Client: My target is an ArnR1-like winged helix-turn-helix domain-containing protein from Nitrososphaeria, possibly just one domain of it. The site spans two helices and the adjoining loops.

Target: MAKVQNPDDNEATIPKIEDKILEILFTLSNQQTPLTSDDELRAFLTESTGSSNFDIALENLIVGGFVSRIGNDEYKITMNGIDEHSKRNNEGMLF

Starting binder: KKKRRIIAKIFILLSIIIQKYREIQEIRRSKGEGGEEKEKKIRKIKKEINELLQFAIRLLAELFS

Here is the predicted structure of the unmutated complex.
Amino acid sequence: MAKVQNPDDNEATIPKIEDKILEILFTLSNQQTPLTSDDELRAFLTESTGSSNFDIALENLIVGGFVSRIGNDEYKITMNGIDEHSKRNNEGMLF
Amino acid sequence: KKKRRIIAKIFILLSIIIQKYREIQEIRRSKGEGGEEKEKKIRKIKKEINELLQFAIRLLAELFS
Repeated sequence: MAKVQNPDDNEATIPKIEDKILEILFTLSNQQTPLTSDDELRAFLTESTGSSNFDIALENLIVGGFVSRIGNDEYKITMNGIDEHSKRNNEGMLF
Repeated sequence: KKKRRIIAKIFILLSIIIQKYREIQEIRRSKGEGGEEKEKKIRKIKKEINELLQFAIRLLAELFS
């Protein structure tokens, strides 16, 4: 018994966290409140509490141009990010 | 417009909390696990819901300040 039984705990993969971040920032953008902090994003995603996968997912989105870091610690979705969110939702995953 | 931003965040929080309650219901429906294993999973999700509720309470406090 390897005790690696944490499927609910460790279920949040980096791509899944990326999708959740995009969804939250897209929703905030639609409500004309596009900026949110790192702490607020983590709070929304609870499974990222104490996990580095959130840091990696957020950085991937920034490097990809889908999320902008504004000022100190504020984040918003970009136009490319809105397009990517729509693409991921419509197709799920292309090979 | 600060209050609208707070309300939007609270709305998003409520959606997440509802999804987590649905996860608890699905675990309770599951028949392949023992009662202790189910209870561990449910306890973890309840802890997450409590953290989300504390975040919502902070946002509500800001709304009234």

How does the binder sit there?

Consultant: Its first helix puts K9, I12 and L13 against target F44, and its second adds L52 and F55. Binder K9 also forms a salt bridge with target E40. All structures and outcomes here are computed, and none has experimental support.

Client: The changes are all in the binder, beginning with I27V/I45L/F55L. Only F55 has steady contacts, with target E40, A43 and F44.

Consultant: That is predicted to weaken binding, so the start remains the working design. No reliable pose emerges. Leucine may cover less surface than the ring, though the accompanying changes could contribute.

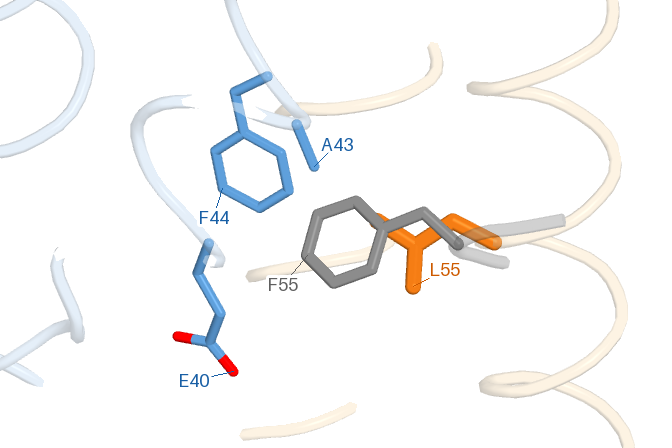
F55L beside target E40, A43 and F44, with the old side chain gray, the new orange and the target blue. Throughout, dashed lines are the polar contacts of just the one model drawn; the text follows the consensus of the predictions, so the two can differ.

Client: And K41E/K44L/F55Y? Neither lysine holds a target contact, while F55 lies on that same patch.

Consultant: The calculation disfavors it and cannot place the binder confidently. Tyrosine's hydroxyl may fit poorly, or losing positive charge may matter against this acidic target.

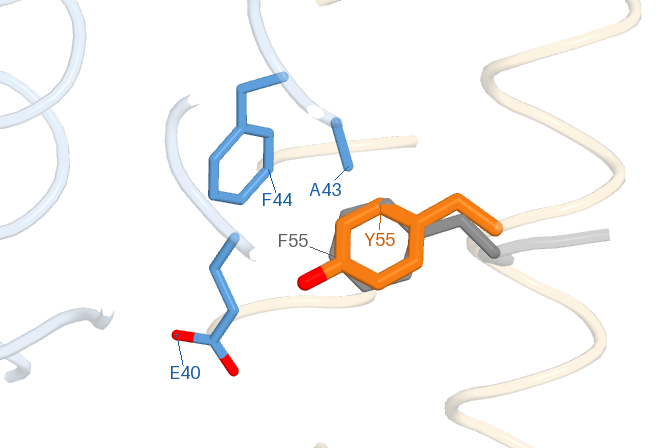
F55Y with target E40, A43 and F44.

Client: What about K9Y/L13A/K41A? K9 pairs with target E40, both K9 and L13 touch F44, and K41 has no partner.

Consultant: It is expected to hurt. The pose is uncertain, but tyrosine cannot form a salt bridge, which is one possible cause.

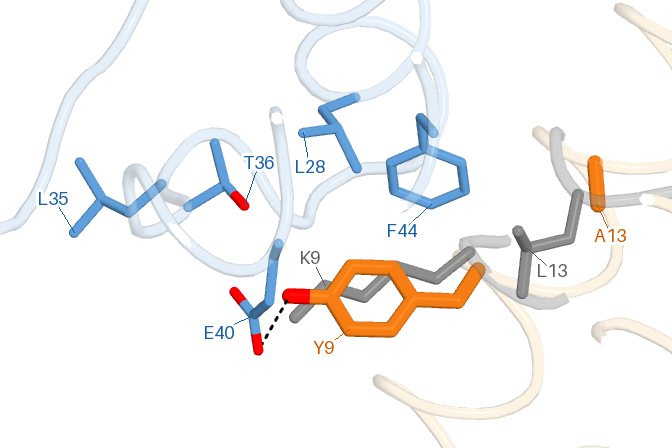
K9Y/L13A near target L28, E40 and F44.

Client: Next is I16L/E51D/F55V. I16 grazes target F44, E51 grazes T46, and F55 covers E40, A43 and F44.

Consultant: The set is predicted to be deleterious, with no dependable placement. Valine may be too short to replace the ring.

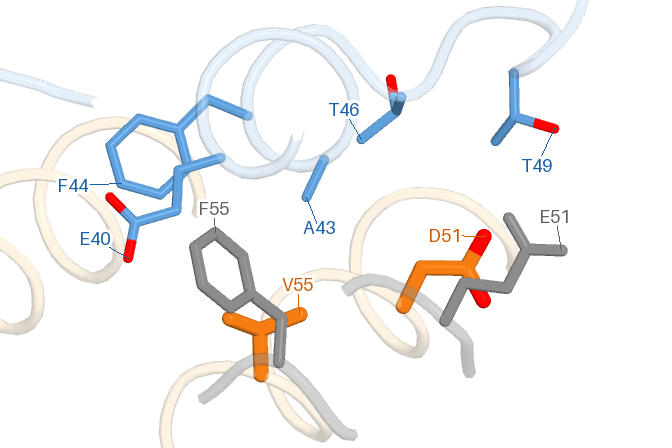
F55V/E51D near target A43, F44 and T46.

Client: How does K9R/E48A/E51F fare? K9 meets target E40 and F44, while E48 and, faintly, E51 meet T46.

Consultant: Binding is predicted to weaken. Arginine keeps the charge, but without a trustworthy pose the cause stays open.

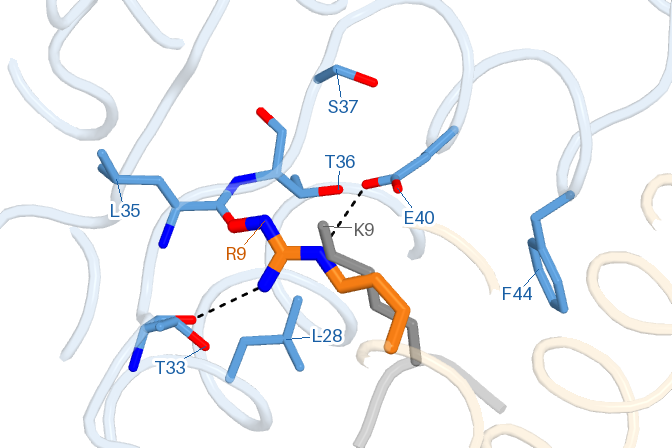
K9R among target L28, E40 and F44.

Client: Consider R5Q/I12L/K41R. R5 rests on target T33, I12 on T27, L28 and F44, and K41 on nothing steadily.

Consultant: This is predicted to strengthen binding greatly and becomes the working design. Q5 keeps T33 and hydrogen-bonds to the backbone of target Q32. L12 reaches target I24 alongside L28 and F44, while R41 has no lasting contact. Leucine branches farther from the backbone and may fit this hydrophobic patch better, but the gain belongs to the set.

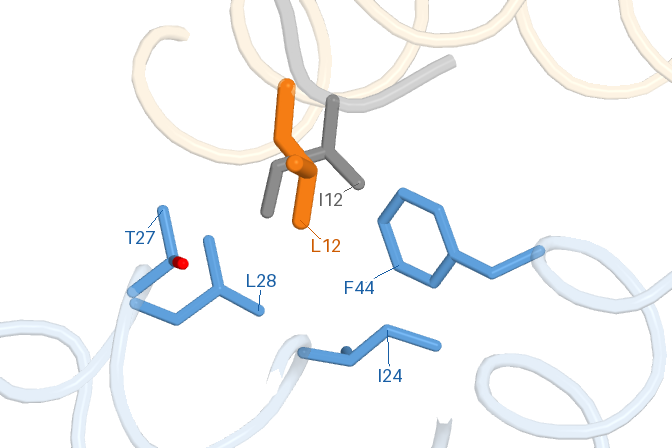
I12L against target I24, T27, L28 and F44.

Client: On that background, what of E48D/E51Q/F55L? E48 touches target T46, E51 brushes it, and F55 covers E40, A43 and F44.

Consultant: The calculation strongly disfavors it, and the pose becomes unreliable. Losing the ring is again a suspect.

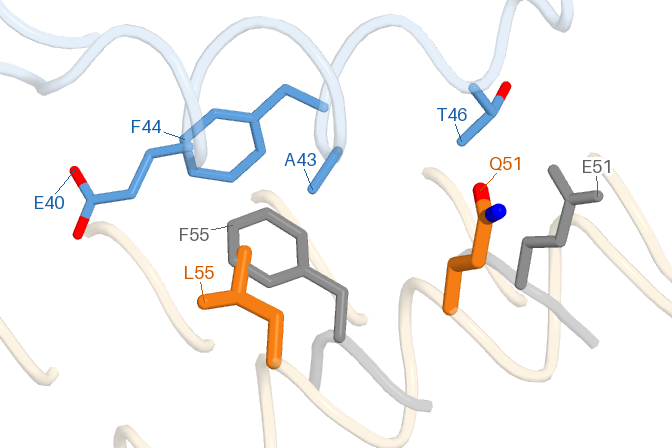
F55L/E51Q near target A43, F44 and T46.

Client: And Q5S/L12K/R58E? Q5 bonds to target Q32, L12 contacts I24, L28 and F44, and R58 skims A43.

Consultant: It is expected to hurt badly, with no credible pose. Putting a charged lysine into a hydrophobic patch is probably costly.

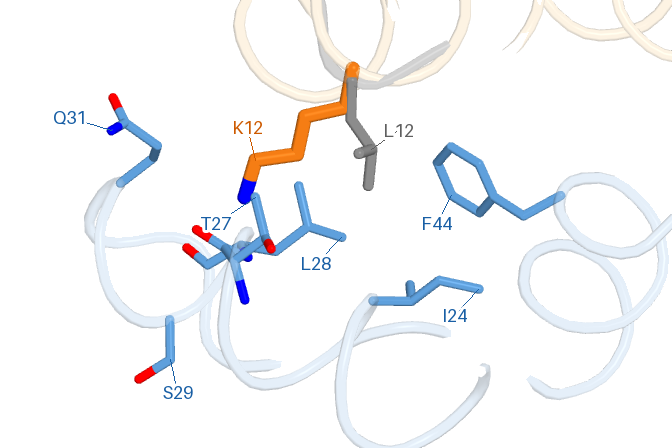
L12K, laid onto the earlier design's pose, near target I24, L28 and F44.

Client: What about R41K/E48R/E51Y? R41 has no partner, E48 leans on target T46, and E51 just reaches it.

Consultant: A large loss of binding is predicted. The placement is unresolved, though the bulkier residues might crowd target T46.

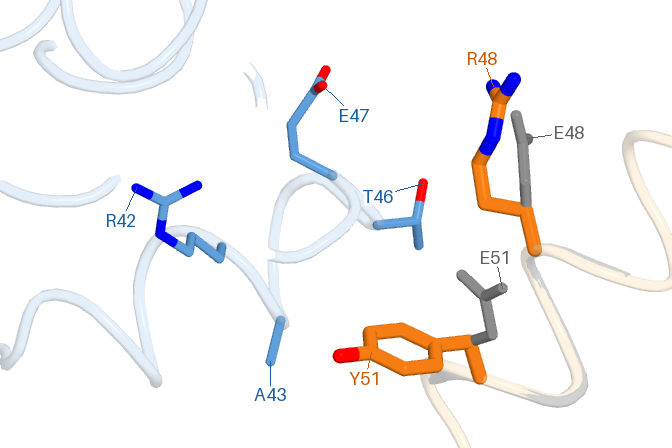
E48R/E51Y, laid onto the earlier design's pose, near target A43, T46 and E47.

Client: Then L13M/L52T/F55I. All touch target F44, with L52 also meeting T46, and F55 meeting E40 and A43.

Consultant: That is predicted to be highly deleterious, and no convincing pose results. The smaller T52 and I55 plausibly leave target F44 less covered.

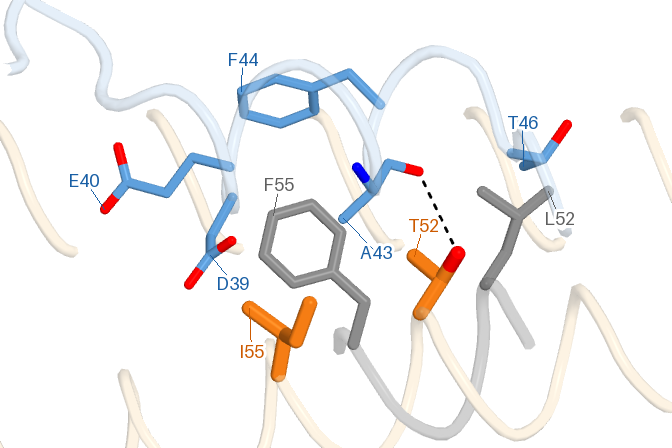
F55I/L52T around target A43, F44 and T46.

Client: How about Q5D/L12A/K40L? Q5 bonds to target Q32, L12 contacts I24, L28 and F44, and K40 forms a salt bridge with target D9.

Consultant: Binding is predicted to weaken sharply. The binder shifts: D5 moves onto target P34, A12 keeps only L28, and L40 loses the bridge. New contacts elsewhere, including binder I16 with target I24, apparently cannot compensate. Alanine is probably too small for the patch.

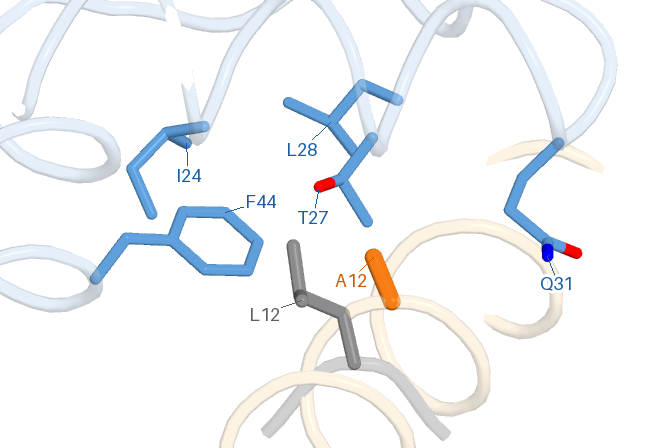
L12A facing target I24, L28 and F44.

Client: And A8Y/L12I/L13F? A8 sits against target Q31, L12 in the hydrophobic patch, and L13 on F44.

Consultant: It is heavily disfavored by the calculation, with the pose in doubt. The new rings may overcrowd the interface, and restoring isoleucine may undo some of the earlier gain.

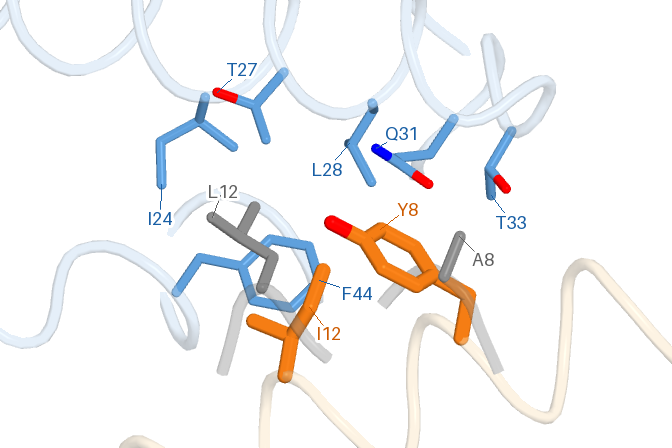
A8Y/L12I near target L28, Q31 and F44.

Client: Next, R4E/L13Q/K40R. R4 has no steady contact, L13 touches target F44, and K40 pairs with target D9.

Consultant: This is expected to hurt considerably. E4 grazes target T33, Q13 still meets F44, and R40 loses the bridge. A polar amide beside the ring or the charge reversal could be responsible, but the contacts do not settle it.

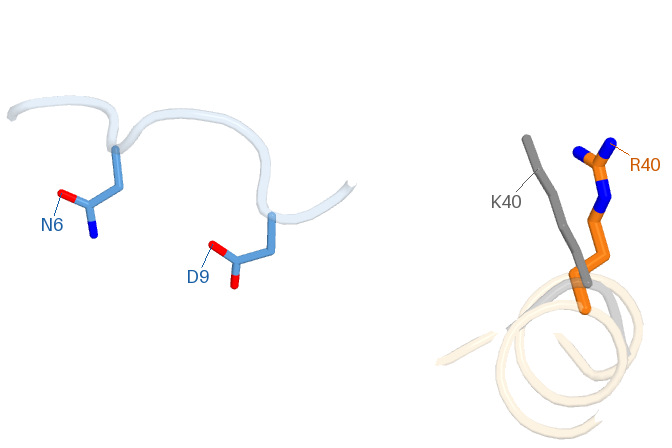
K40R near target N6 and D9.

Client: What of A8H/K40H/E48L? The old residues meet target Q31, D9 and T46, respectively.

Consultant: Much weaker binding is predicted, without a reliable pose. Histidine may be too bulky at binder position 8, and leucine offers target T46 no hydrogen bond.

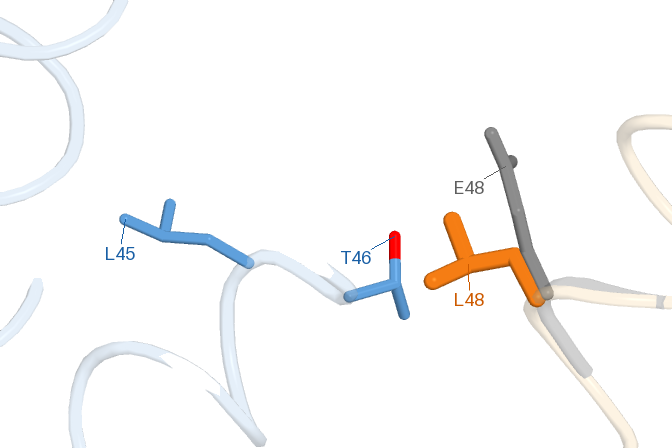
E48L, laid onto the earlier design's pose, beside target L45 and T46.

Client: And R22I/K40R/E48D? R22 has no partner, K40 pairs with target D9, and E48 rests on T46.

Consultant: The set is predicted to be beneficial and becomes the working design. I22 and R40 make no steady contacts, while D48 hydrogen-bonds to target T46 and S48. The shorter side chain seems to position its carboxylate well for those hydroxyls. K40R and E48D each appeared in a disfavored design, so their companions there probably mattered.

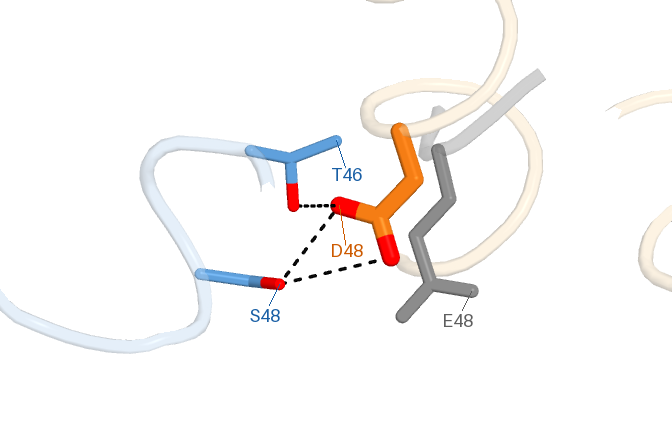
E48D with target T46 and S48.

Client: From there, I16L/E39R/K47E? I16 contacts target F44 and F95, while the others have no steady partners.

Consultant: The calculation disfavors it. L16 keeps only F44, and R39 and E47 gain nothing. The binder shifts, and although its E51 gains a hydrogen bond to target S48, those from Q5 to target Q32, D48 to target S48, and E51 to the target E47 backbone disappear. Those losses may explain the result.

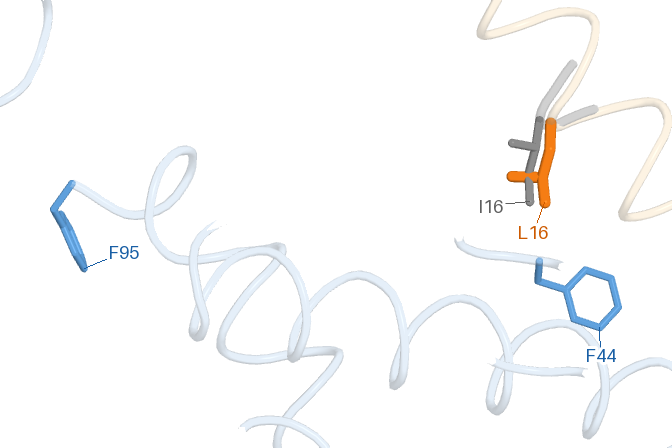
I16L beside target F44 and F95.

Client: What about F11R/L13A/I16L? F11 has no steady contact, L13 touches target F44, and I16 touches F44 and F95.

Consultant: It is predicted to be roughly neutral, so the working design stays. R11 brushes target Q31, A13 only grazes F44, L16 loses F95, and binder K20 approaches the like-charged target K20. Unless R11 compensates, this suggests that L13A and I16L alone do not explain the earlier losses.

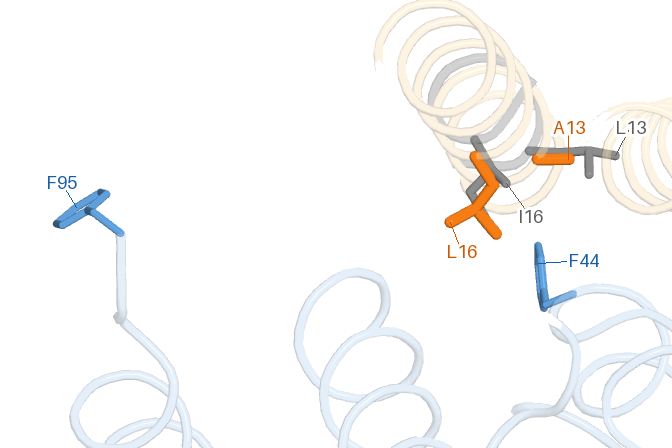
I16L/L13A near target F44 and F95.

Client: Which design is best overall?

Consultant: The one carrying R5Q/I12L/R22I/K40R/K41R/E48D. It has a confidently modelled interface and is predicted to bind far better than the start.

Final binder: KKKRQIIAKIFLLLSIIIQKYIEIQEIRRSKGEGGEEKERRIRKIKKDINELLQFAIRLLAELFS

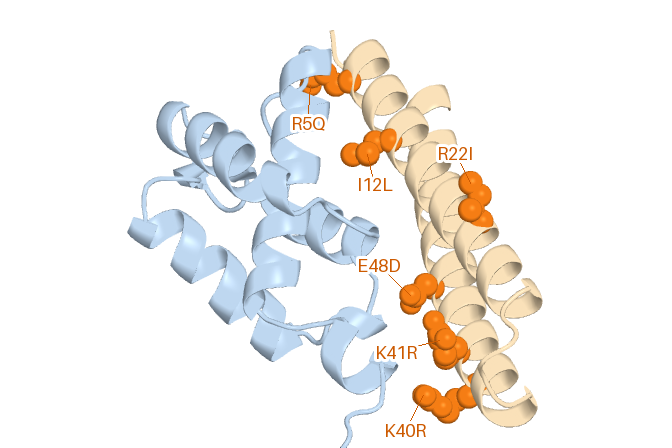
The final complex, with the target pale blue, the binder pale orange and side chains differing from the start as orange spheres.

Client: So what does this target want?

Consultant: The predictions favor hydrophobic cover around target F44, with binder L12 extending toward I24, T27 and L28, and L52 and F55 opposite. Around that core, they favor binder Q5 bonding to the target Q32 backbone, a small A8 against Q31, K9 pairing with E40, and D48 bonding to T46 and S48. Binder positions 13 and 16 show some tolerance, and the bridge to target D9 appears dispensable.

They argue against shrinking or charging binder position 12, adding bulk at 8, and replacing K9 or F55. Because the changes always come in groups, each single-position preference remains an inference.